Substitutions in a minibinder against a RelE/ParE family toxin

The target was a bacterial toxin of the RelE/ParE family, from a type II toxin-antitoxin system.

Target sequence: MKKKAIYYEDRRNRRPVEKFINGFELKIKAKVLARIEFLEGRWQELRRPYVDALQEGLYELRVIFSGNQIRVIYAYMFSDYIVLLHGIIKKTREVPQEDMLKAKNRMNDFQMRFREGRIKLPKIE

Starting binder sequence: MEELSEEDRELAEAMRERFRAMSEGAKLEVKRLVFRRLEEAGGLSDEELEETVDRLFDDESPDRESLLIAAEAVEEVLAAQ

Co-folded model of the target and the binder:
């Protein structure tokens, strides 16, 4: 069964991952968006090198472009959704602790607001 | 390395001409579809995907399978406009 990828939105309706992706040139942006769509259709079977589990329900989507290590940290939330939490260009072996904490805080914030009835999820076709 | 037929070269030239005339948004959609469909077909690393897409849209000789994917993507995006 497919899942639908959506962007985390903060309390001011900003979408940090959308901004991150939109900051890339057209070819990189196309590849990242295609990989997200690939994840939507293949989430049960994808593994390294496409994705990897991090910690505490966080995962990373991996895209390499011209040697750049692009990562989109995401979580499975709300039953049928993949929430895109944080984007980075990885310069080290590990995802930095600051970026892990940021993704974890966003996941918790979105979960809390969903439980409060403050999140409107797009319909899945 | 297998060379494209004259018919396939004409297809590549026509596809590229249509692509170049597209808006930036349509170009994004075409390349997104091409990357997606190449990934669905499987067997390519990230570097190979990048090289394949570069050959499709630059004046280089693409393989026939990827050319057919790109030509279909261009037609699909044009039909949706």
């Amino acid at each position: 069964m497919k899942k639908k990828a959506i962007y985390y939105e903060d309390r001011r309706n900003r979408r940090p991952v959308e901004k991150f992706i939109n900051g890339f040139e057209l070819k990189i942006k196309a590849k990242v968006l295609a990989r997200i769509e690939f994840l939507e259709g293949r989430w049960q079977e994808l593994r390294r090198p496409y994705v990897d589990a991090l910690q505490e329900g966080l995962y990373e989507l991996r895209v390499i472009f011209s040697g750049n290590q692009i990562r989109v940290i995401y979580a499975y939330m709300f039953s049928d959704y993949i929430v895109l939490l944080h984007g980075i260009i990885k310069k080290t072996r590990e995802v930095p602790q600051e970026d892990m904490l940021k993704a974890k805080n966003r996941m918790n914030d979105f979960q809390m607001r969903f439980r409060e009835g403050r999140i409107k999820l797009p319909k899945i076709e | 390395m297998e060379e494209l037929s004259e018919e396939d070269r004409e297809l590549a030239e026509a596809m590229r001409e249509r692509f170049r005339a597209m808006s930036e948004g349509a170009k994004l959609e075409v390349k997104r579809l091409v990357f997606r469909r190449l990934e669905e077909a499987g067997g390519l690393s990230d570097e190979e995907l990048e090289e394949t897409v570069d050959r499709l849209f630059d004046d280089e000789s693409p393989d026939r399978e990827s050319l057919l994917i790109a030509a279909e993507a261009v037609e699909e995006v044009l039909a949706a406009q």

All structures and outcomes here are computed predictions, and none was checked by experiment.

Design 1. F35Y was predicted to be harmless, ranking about level with the starting binder. Phe35, on the binder's second helix, lay against the target's Lys27, Ala30 and Lys31. Tyrosine, the same ring with a hydroxyl added, stayed on Ala30 and Lys31 but let go of Lys27, apparently at little cost. The starting sequence remained the working design.

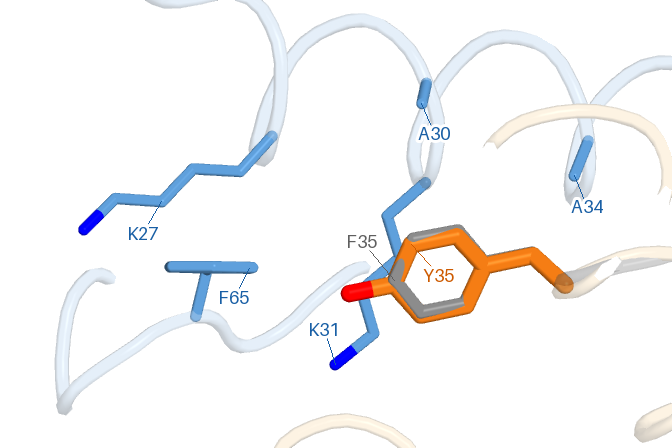
F35Y beside the target's Lys27, Ala30, Lys31, Ala34 and Phe65, with the old side chain in gray, the new one in orange and target residues in blue. Only one of the repeated predictions is pictured each time, with dashes for its possible hydrogen bonds; a bond that most other predictions lack is treated as absent in the text.

Design 2. K27E left the ranking essentially where it was, and was not kept. The binder's Lys27, also on the second helix, only grazed the target's Leu26, and glutamate did the same. Neither had a charged partner on the target, which may be why the charge could be reversed so freely.

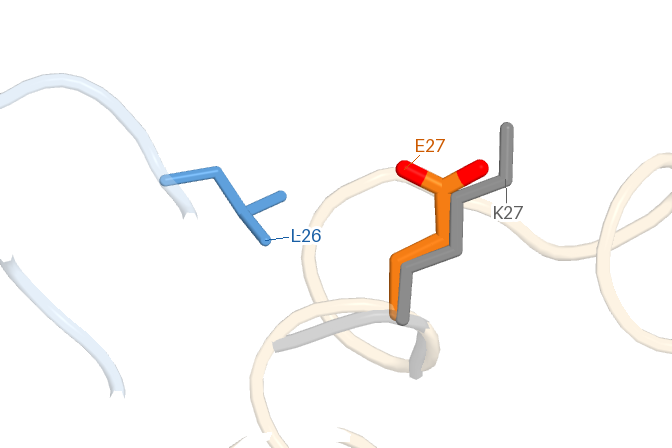
K27E next to the target's Leu26.

Design 3. With E40H the binder ranked worse, so Glu40 stayed. This glutamate, late in the second helix, had rested against the target's Phe38. Histidine hydrogen-bonded to the target's Arg42 instead, and elsewhere the binder's Glu50 formed a salt bridge with the target's Lys27. These contacts do not clearly explain the decline, but they show that new polar bonds need not mean a better design.

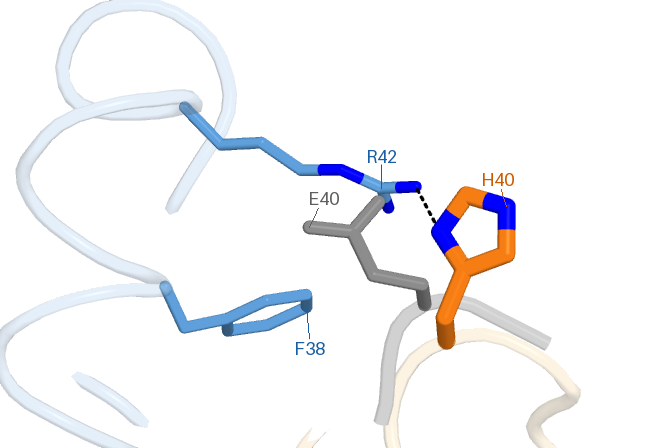
E40H with the target's Phe38 and Arg42.

Design 4. L49R was predicted to be very harmful and was discarded. Leu49, on the binder's third helix, had only brushed the target's Arg35. With arginine there, the binder could no longer be placed reliably on the target, so there were no new contacts to read. A plausible cause is that a long, positive side chain was repelled by the target's Arg35 and Lys31.

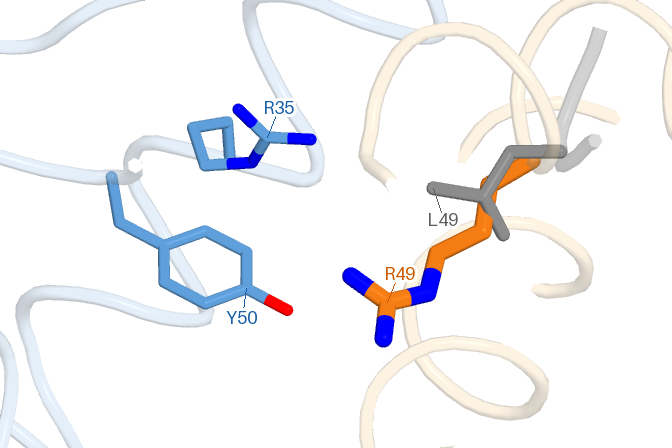
L49R, overlaid on the earlier design's pose, near the target's Arg35 and Tyr50.

Design 5. R32D also ranked far worse and was dropped. From the second helix, the binder's Arg32 had lain along the target's Leu33 and Ala34 and formed a salt bridge with Glu37. The aspartate variant had no dependable binding pose. Aspartate is too short to cover the same nonpolar surface and would bring a negative charge toward Glu37, and either effect could have contributed.

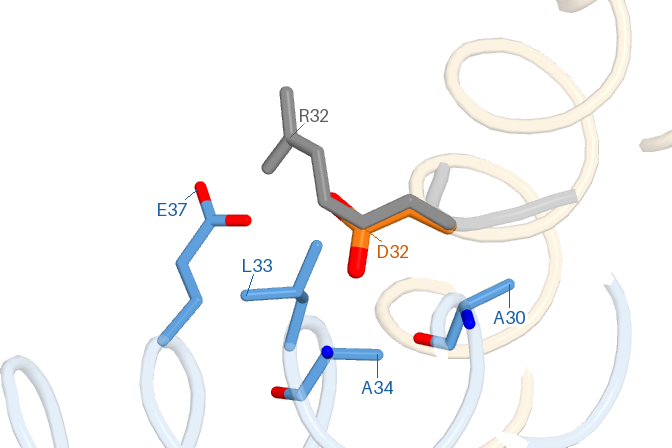
R32D, overlaid on the earlier design's pose, with the target's Ala30, Leu33, Ala34 and Glu37.

Design 6. L49M ranked better and became the working design. Where leucine had just reached the target's Arg35, methionine settled against the target's Lys31. The binder's Phe35 also gained contact with the target's Phe65, while the binder's Asp46 lost its packing and backbone hydrogen bond with that same Lys31. A flexible, unbranched side chain may have let this region fit together more comfortably, so the benefit need not have come from methionine's own contact.

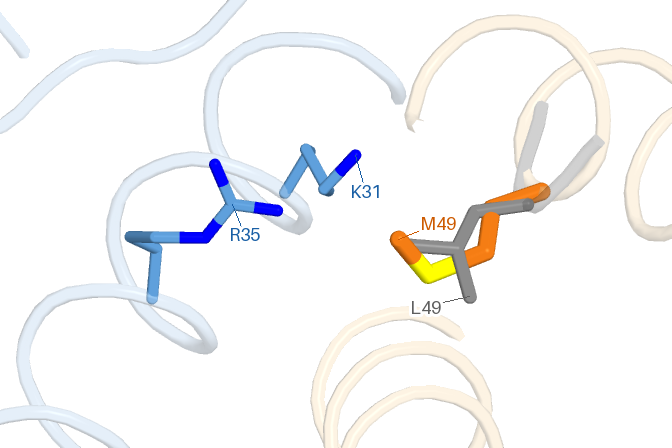
L49M between the target's Lys31 and Arg35.

Design 7. F35Y, now made alongside Met49, was predicted to be harmful, and phenylalanine was retained. The binder's Phe35 had been touching the target's Lys27, Ala30, Lys31 and Phe65, whereas tyrosine held only Ala30 and Lys31. The binder's Met49 came away from the target's Lys31, and Asp46 regained its old contacts there. Tyrosine thus seemed to undo the arrangement that had arrived with methionine, which would explain why it cost nothing in design 1.

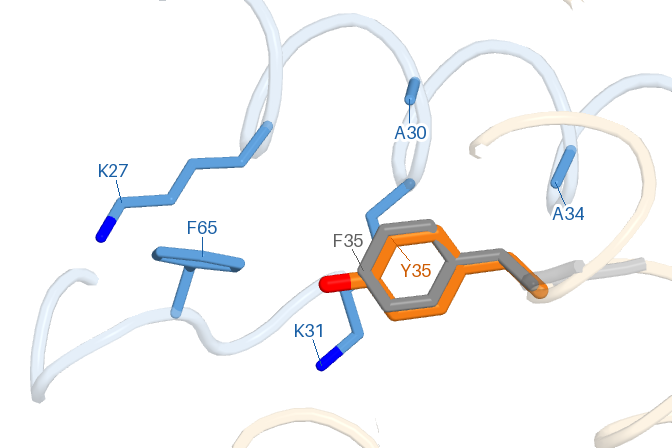
F35Y in the Met49 binder, with the target's Lys27, Ala30, Lys31, Ala34 and Phe65.

Design 8. M49W sent the binder far down the ranking and was not adopted. Methionine had fitted against the target's Lys31, but with tryptophan no trustworthy complex emerged. The large, rigid indole probably needed more room than this site offered. Together with the arginine result, this suggested a limit on size at position 49.

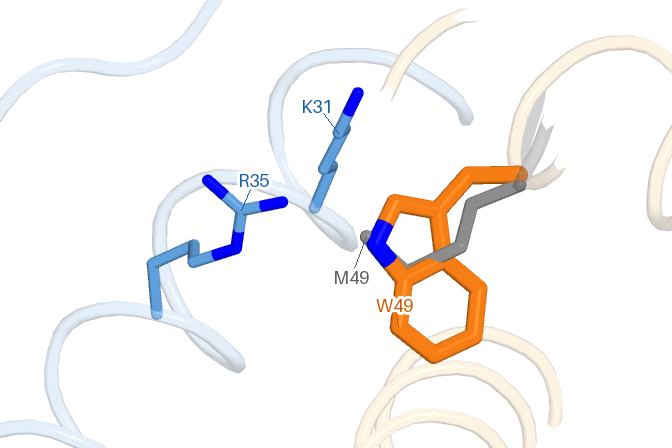
M49W near the target's Lys31 and Arg35.

Design 9. The charge reversal E39R was predicted to be severely harmful, so the working design stood. Glu39, on the binder's second helix, had made a salt bridge with the target's Arg35 and leaned on Phe38. The variant's position on the target was too uncertain to interpret. Most likely, replacing an attraction with two arginines face to face was more than the interface could absorb.

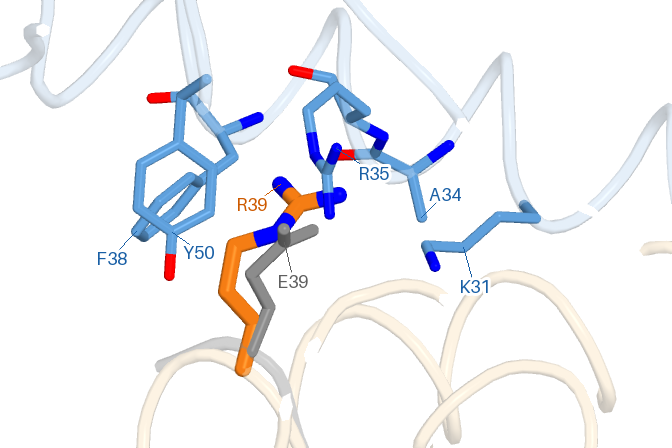
E39R, overlaid on the earlier design's pose, among the target's Lys31, Ala34, Arg35, Phe38 and Tyr50.

Design 10. L28V ranked far worse, and leucine stayed. Leu28, early in the binder's second helix, had nestled against the target's Leu26, Lys29 and Ala30, and the valine variant found no convincing pose. Valine is also hydrophobic, but it is shorter and branches next to the backbone, which suits a helix less well. Lost reach, a less stable helix or both may have been responsible.

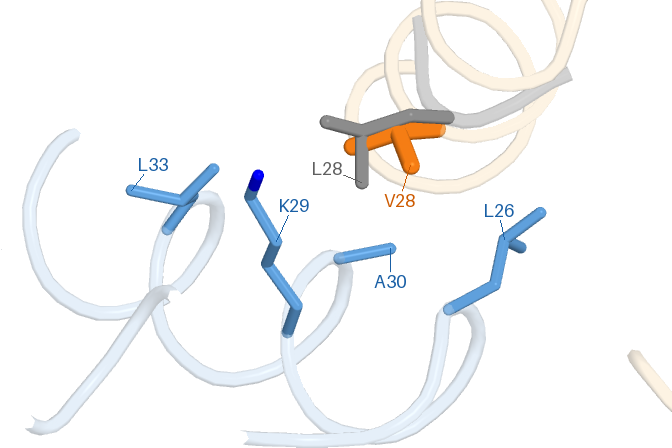
L28V with the target's Leu26, Lys29, Ala30 and Leu33.

Design 11. K31L was predicted to be very helpful and was carried forward with Met49 as the new working design. The binder's Lys31, on the second helix, had contacted only the target's Leu26, while leucine lay against both Leu26 and the target's Lys27. Other binder residues closed in too: Lys27 on the target's Leu26, Leu28 on its Leu33, and Asp58 in a salt bridge with its Lys27. Leucine probably suited the nonpolar surface formed by Leu26 and the lysine's hydrocarbon stem, and it removed a positive charge from beside a lysine-rich stretch of the target.

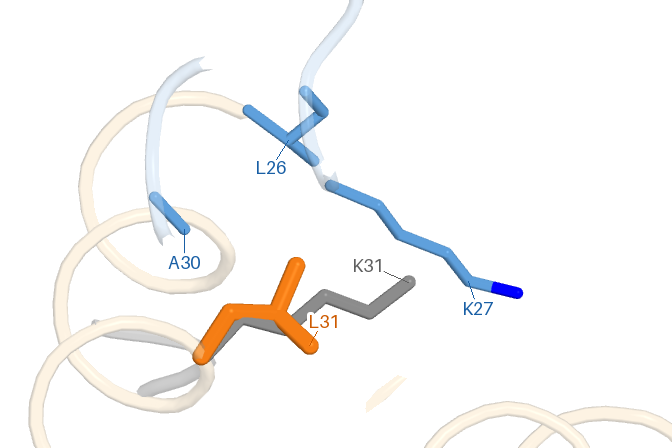
K31L against the target's Leu26, Lys27 and Ala30.

Design 12. E40Y made no real difference to the ranking and was not kept. By now the binder's Glu40 only skimmed the target's Phe38 and Arg42, and tyrosine made fuller contact with both. An aromatic ring is a reasonable partner for either, yet the added contact brought no predicted gain, perhaps because this position lay at the rim of the interface.

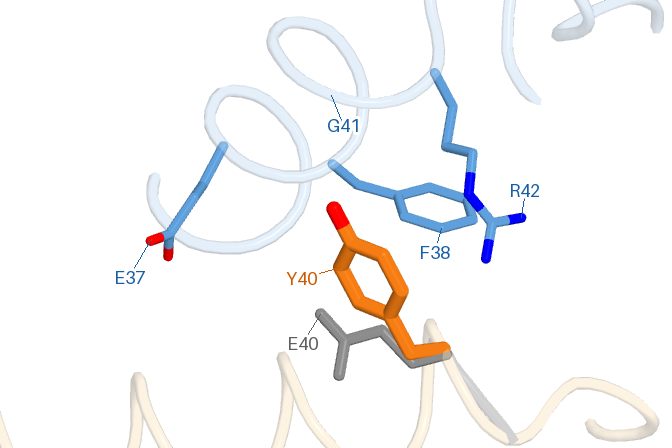
E40Y beside the target's Glu37, Phe38, Gly41 and Arg42.

Design 13. E24Q was predicted to be harmless, and the working design was unchanged. Glu24, near the start of the binder's second helix, had only a glancing contact with the target's Leu26, as did glutamine. Removing the charge while keeping the shape seemed to matter little where no salt bridge with the target was at stake.

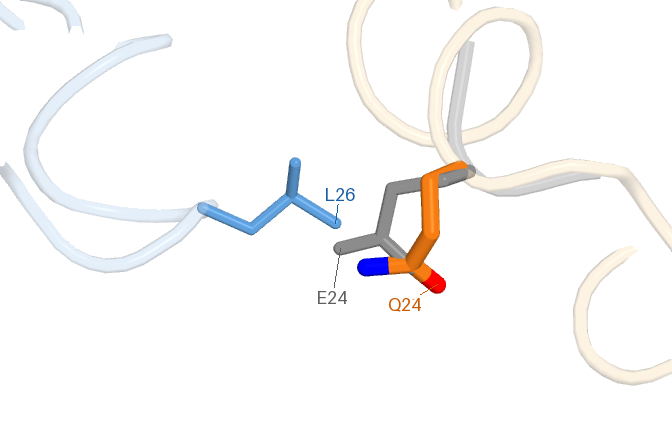
E24Q near the target's Leu26.

Design 14. A14E ranked about the same as the working design, which kept its alanine. Position 14 lay on the binder's first helix, and neither side chain made lasting contact with the target. The added charge was presumably too far away to affect the interface.

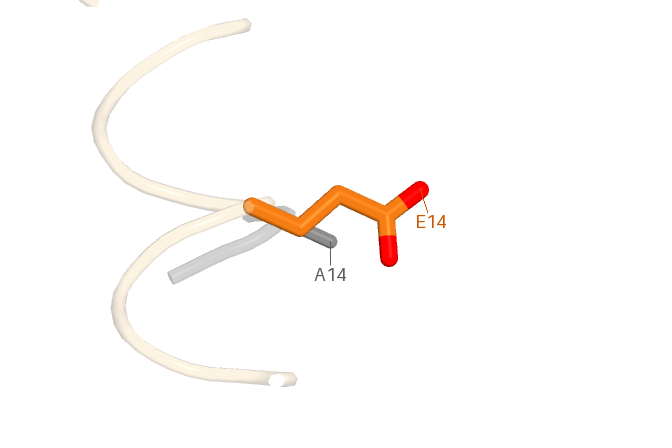
A14E, with no target residue close enough to be drawn.

Design 15. F35L ranked worse and was set aside. The binder's Phe35 had been in contact with the target's Ala30, Lys31 and Phe65, and leucine kept the first two but lost Phe65. The binder's Met49 again left the target's Lys31, and a new contact between the binder's Glu39 and the target's Tyr50 did not make up the difference. Both predicted setbacks at position 35 involved losing Phe65, suggesting that the plain phenyl ring was valuable for reaching this aromatic partner.

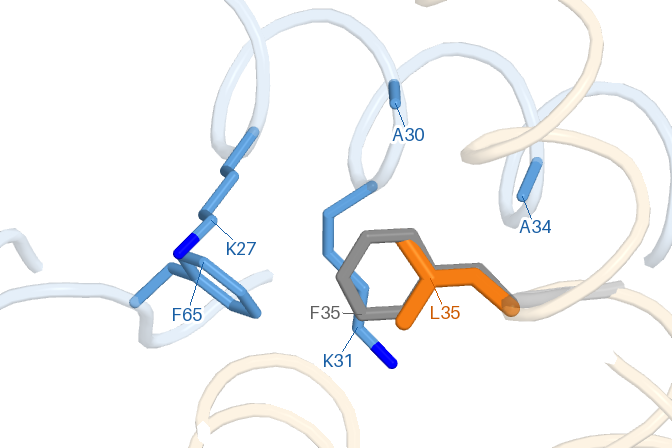
F35L with the target's Lys27, Ala30, Lys31, Ala34 and Phe65.

Design 16. D58A was predicted to be harmless, though it offered no gain and was not kept. Asp58, in a binder loop after the third helix, had formed a salt bridge with the target's Lys27, and alanine made no persistent contact. The bridge appeared dispensable, possibly because the binder's Asp54 also paired with that lysine in the working design. It was therefore unlikely to be the main source of the gain from K31L.

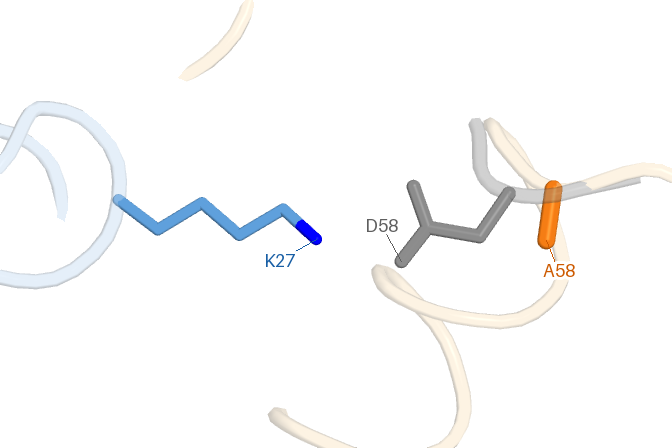
D58A near the target's Lys27.

Design 17. E24D had no appreciable effect on the ranking, so glutamate remained. The shorter aspartate grazed the target's Leu26 just as glutamate had. Taken with the glutamine result, this suggested that neither charge nor exact length mattered much at binder position 24.

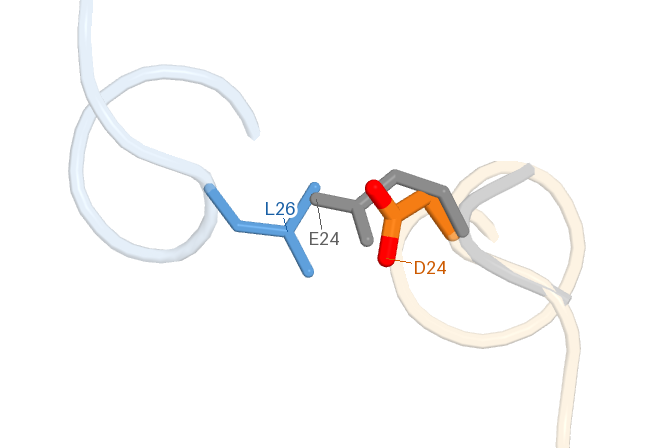
E24D near the target's Leu26.

Design 18. M49A ranked roughly level with the working design and did not replace it. Methionine's contact with the target's Lys31 dwindled to a light touch with alanine, while the binder's Glu39 lay more closely against the target's Arg35. Methionine's own packing was evidently not essential, at least with Leu31 present. Across the variants at position 49, avoiding a poorly fitting side chain seemed to count for more than filling the space.

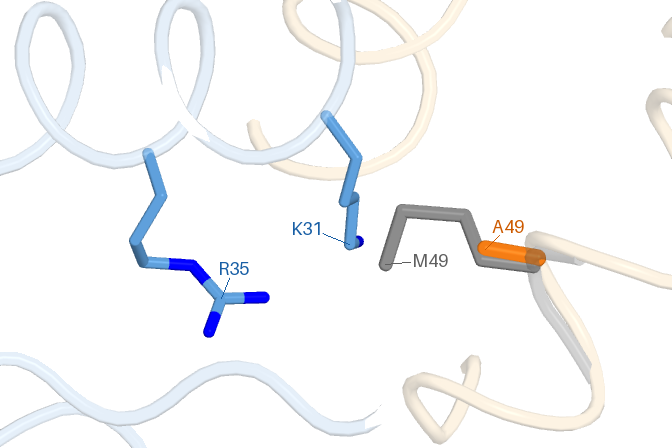
M49A with the target's Lys31 and Arg35.

The best design overall was design 11, carrying K31L+L49M. It ranked far better than the starting binder, and its interface was predicted with confidence.

Final binder sequence: MEELSEEDRELAEAMRERFRAMSEGAKLEVLRLVFRRLEEAGGLSDEEMEETVDRLFDDESPDRESLLIAAEAVEEVLAAQ

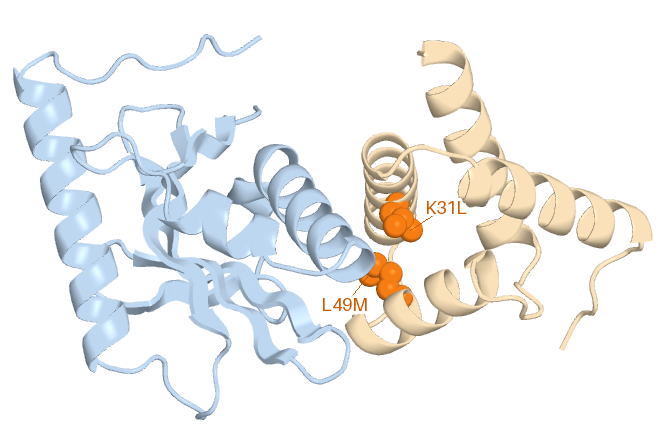
The whole final complex, with the target in pale blue, the binder in pale orange and the side chains that differ from the start as orange spheres.

Against this target, the predictions favored a hydrophobic face on the binder's second helix, laid along the target helix from Leu26 to Phe38. Leucine was preferred to valine at binder position 28 and to lysine at 31, both beside the target's Leu26. Phenylalanine did best at 35, where it could reach the target's Phe65. They also favored complementary charges, with the binder's Arg32 facing the target's Glu37 and its Glu39 facing the target's Arg35. At position 49 they favored methionine, with alanine about as good in the final background.

Other binder residues contributed modelled contacts but were never substituted, so their importance remained untested. Arg36 paired with the target's Glu37, Asp46 with its Lys31 and Arg35, and Asp54 with its Lys27, which Val53 also touched. Asp46 and Glu50 hydrogen-bonded to the target's Ile64 and Ser66, respectively.

Binder positions 14, 24, 27 and 58 tolerated the substitutions tried, and position 40 accepted tyrosine but fared worse with histidine. The predictions argued against tyrosine or leucine at 35 once Met49 was present, and most strongly against reversing the charge at 32 or 39, shortening Leu28 to valine, or placing arginine or tryptophan at 49.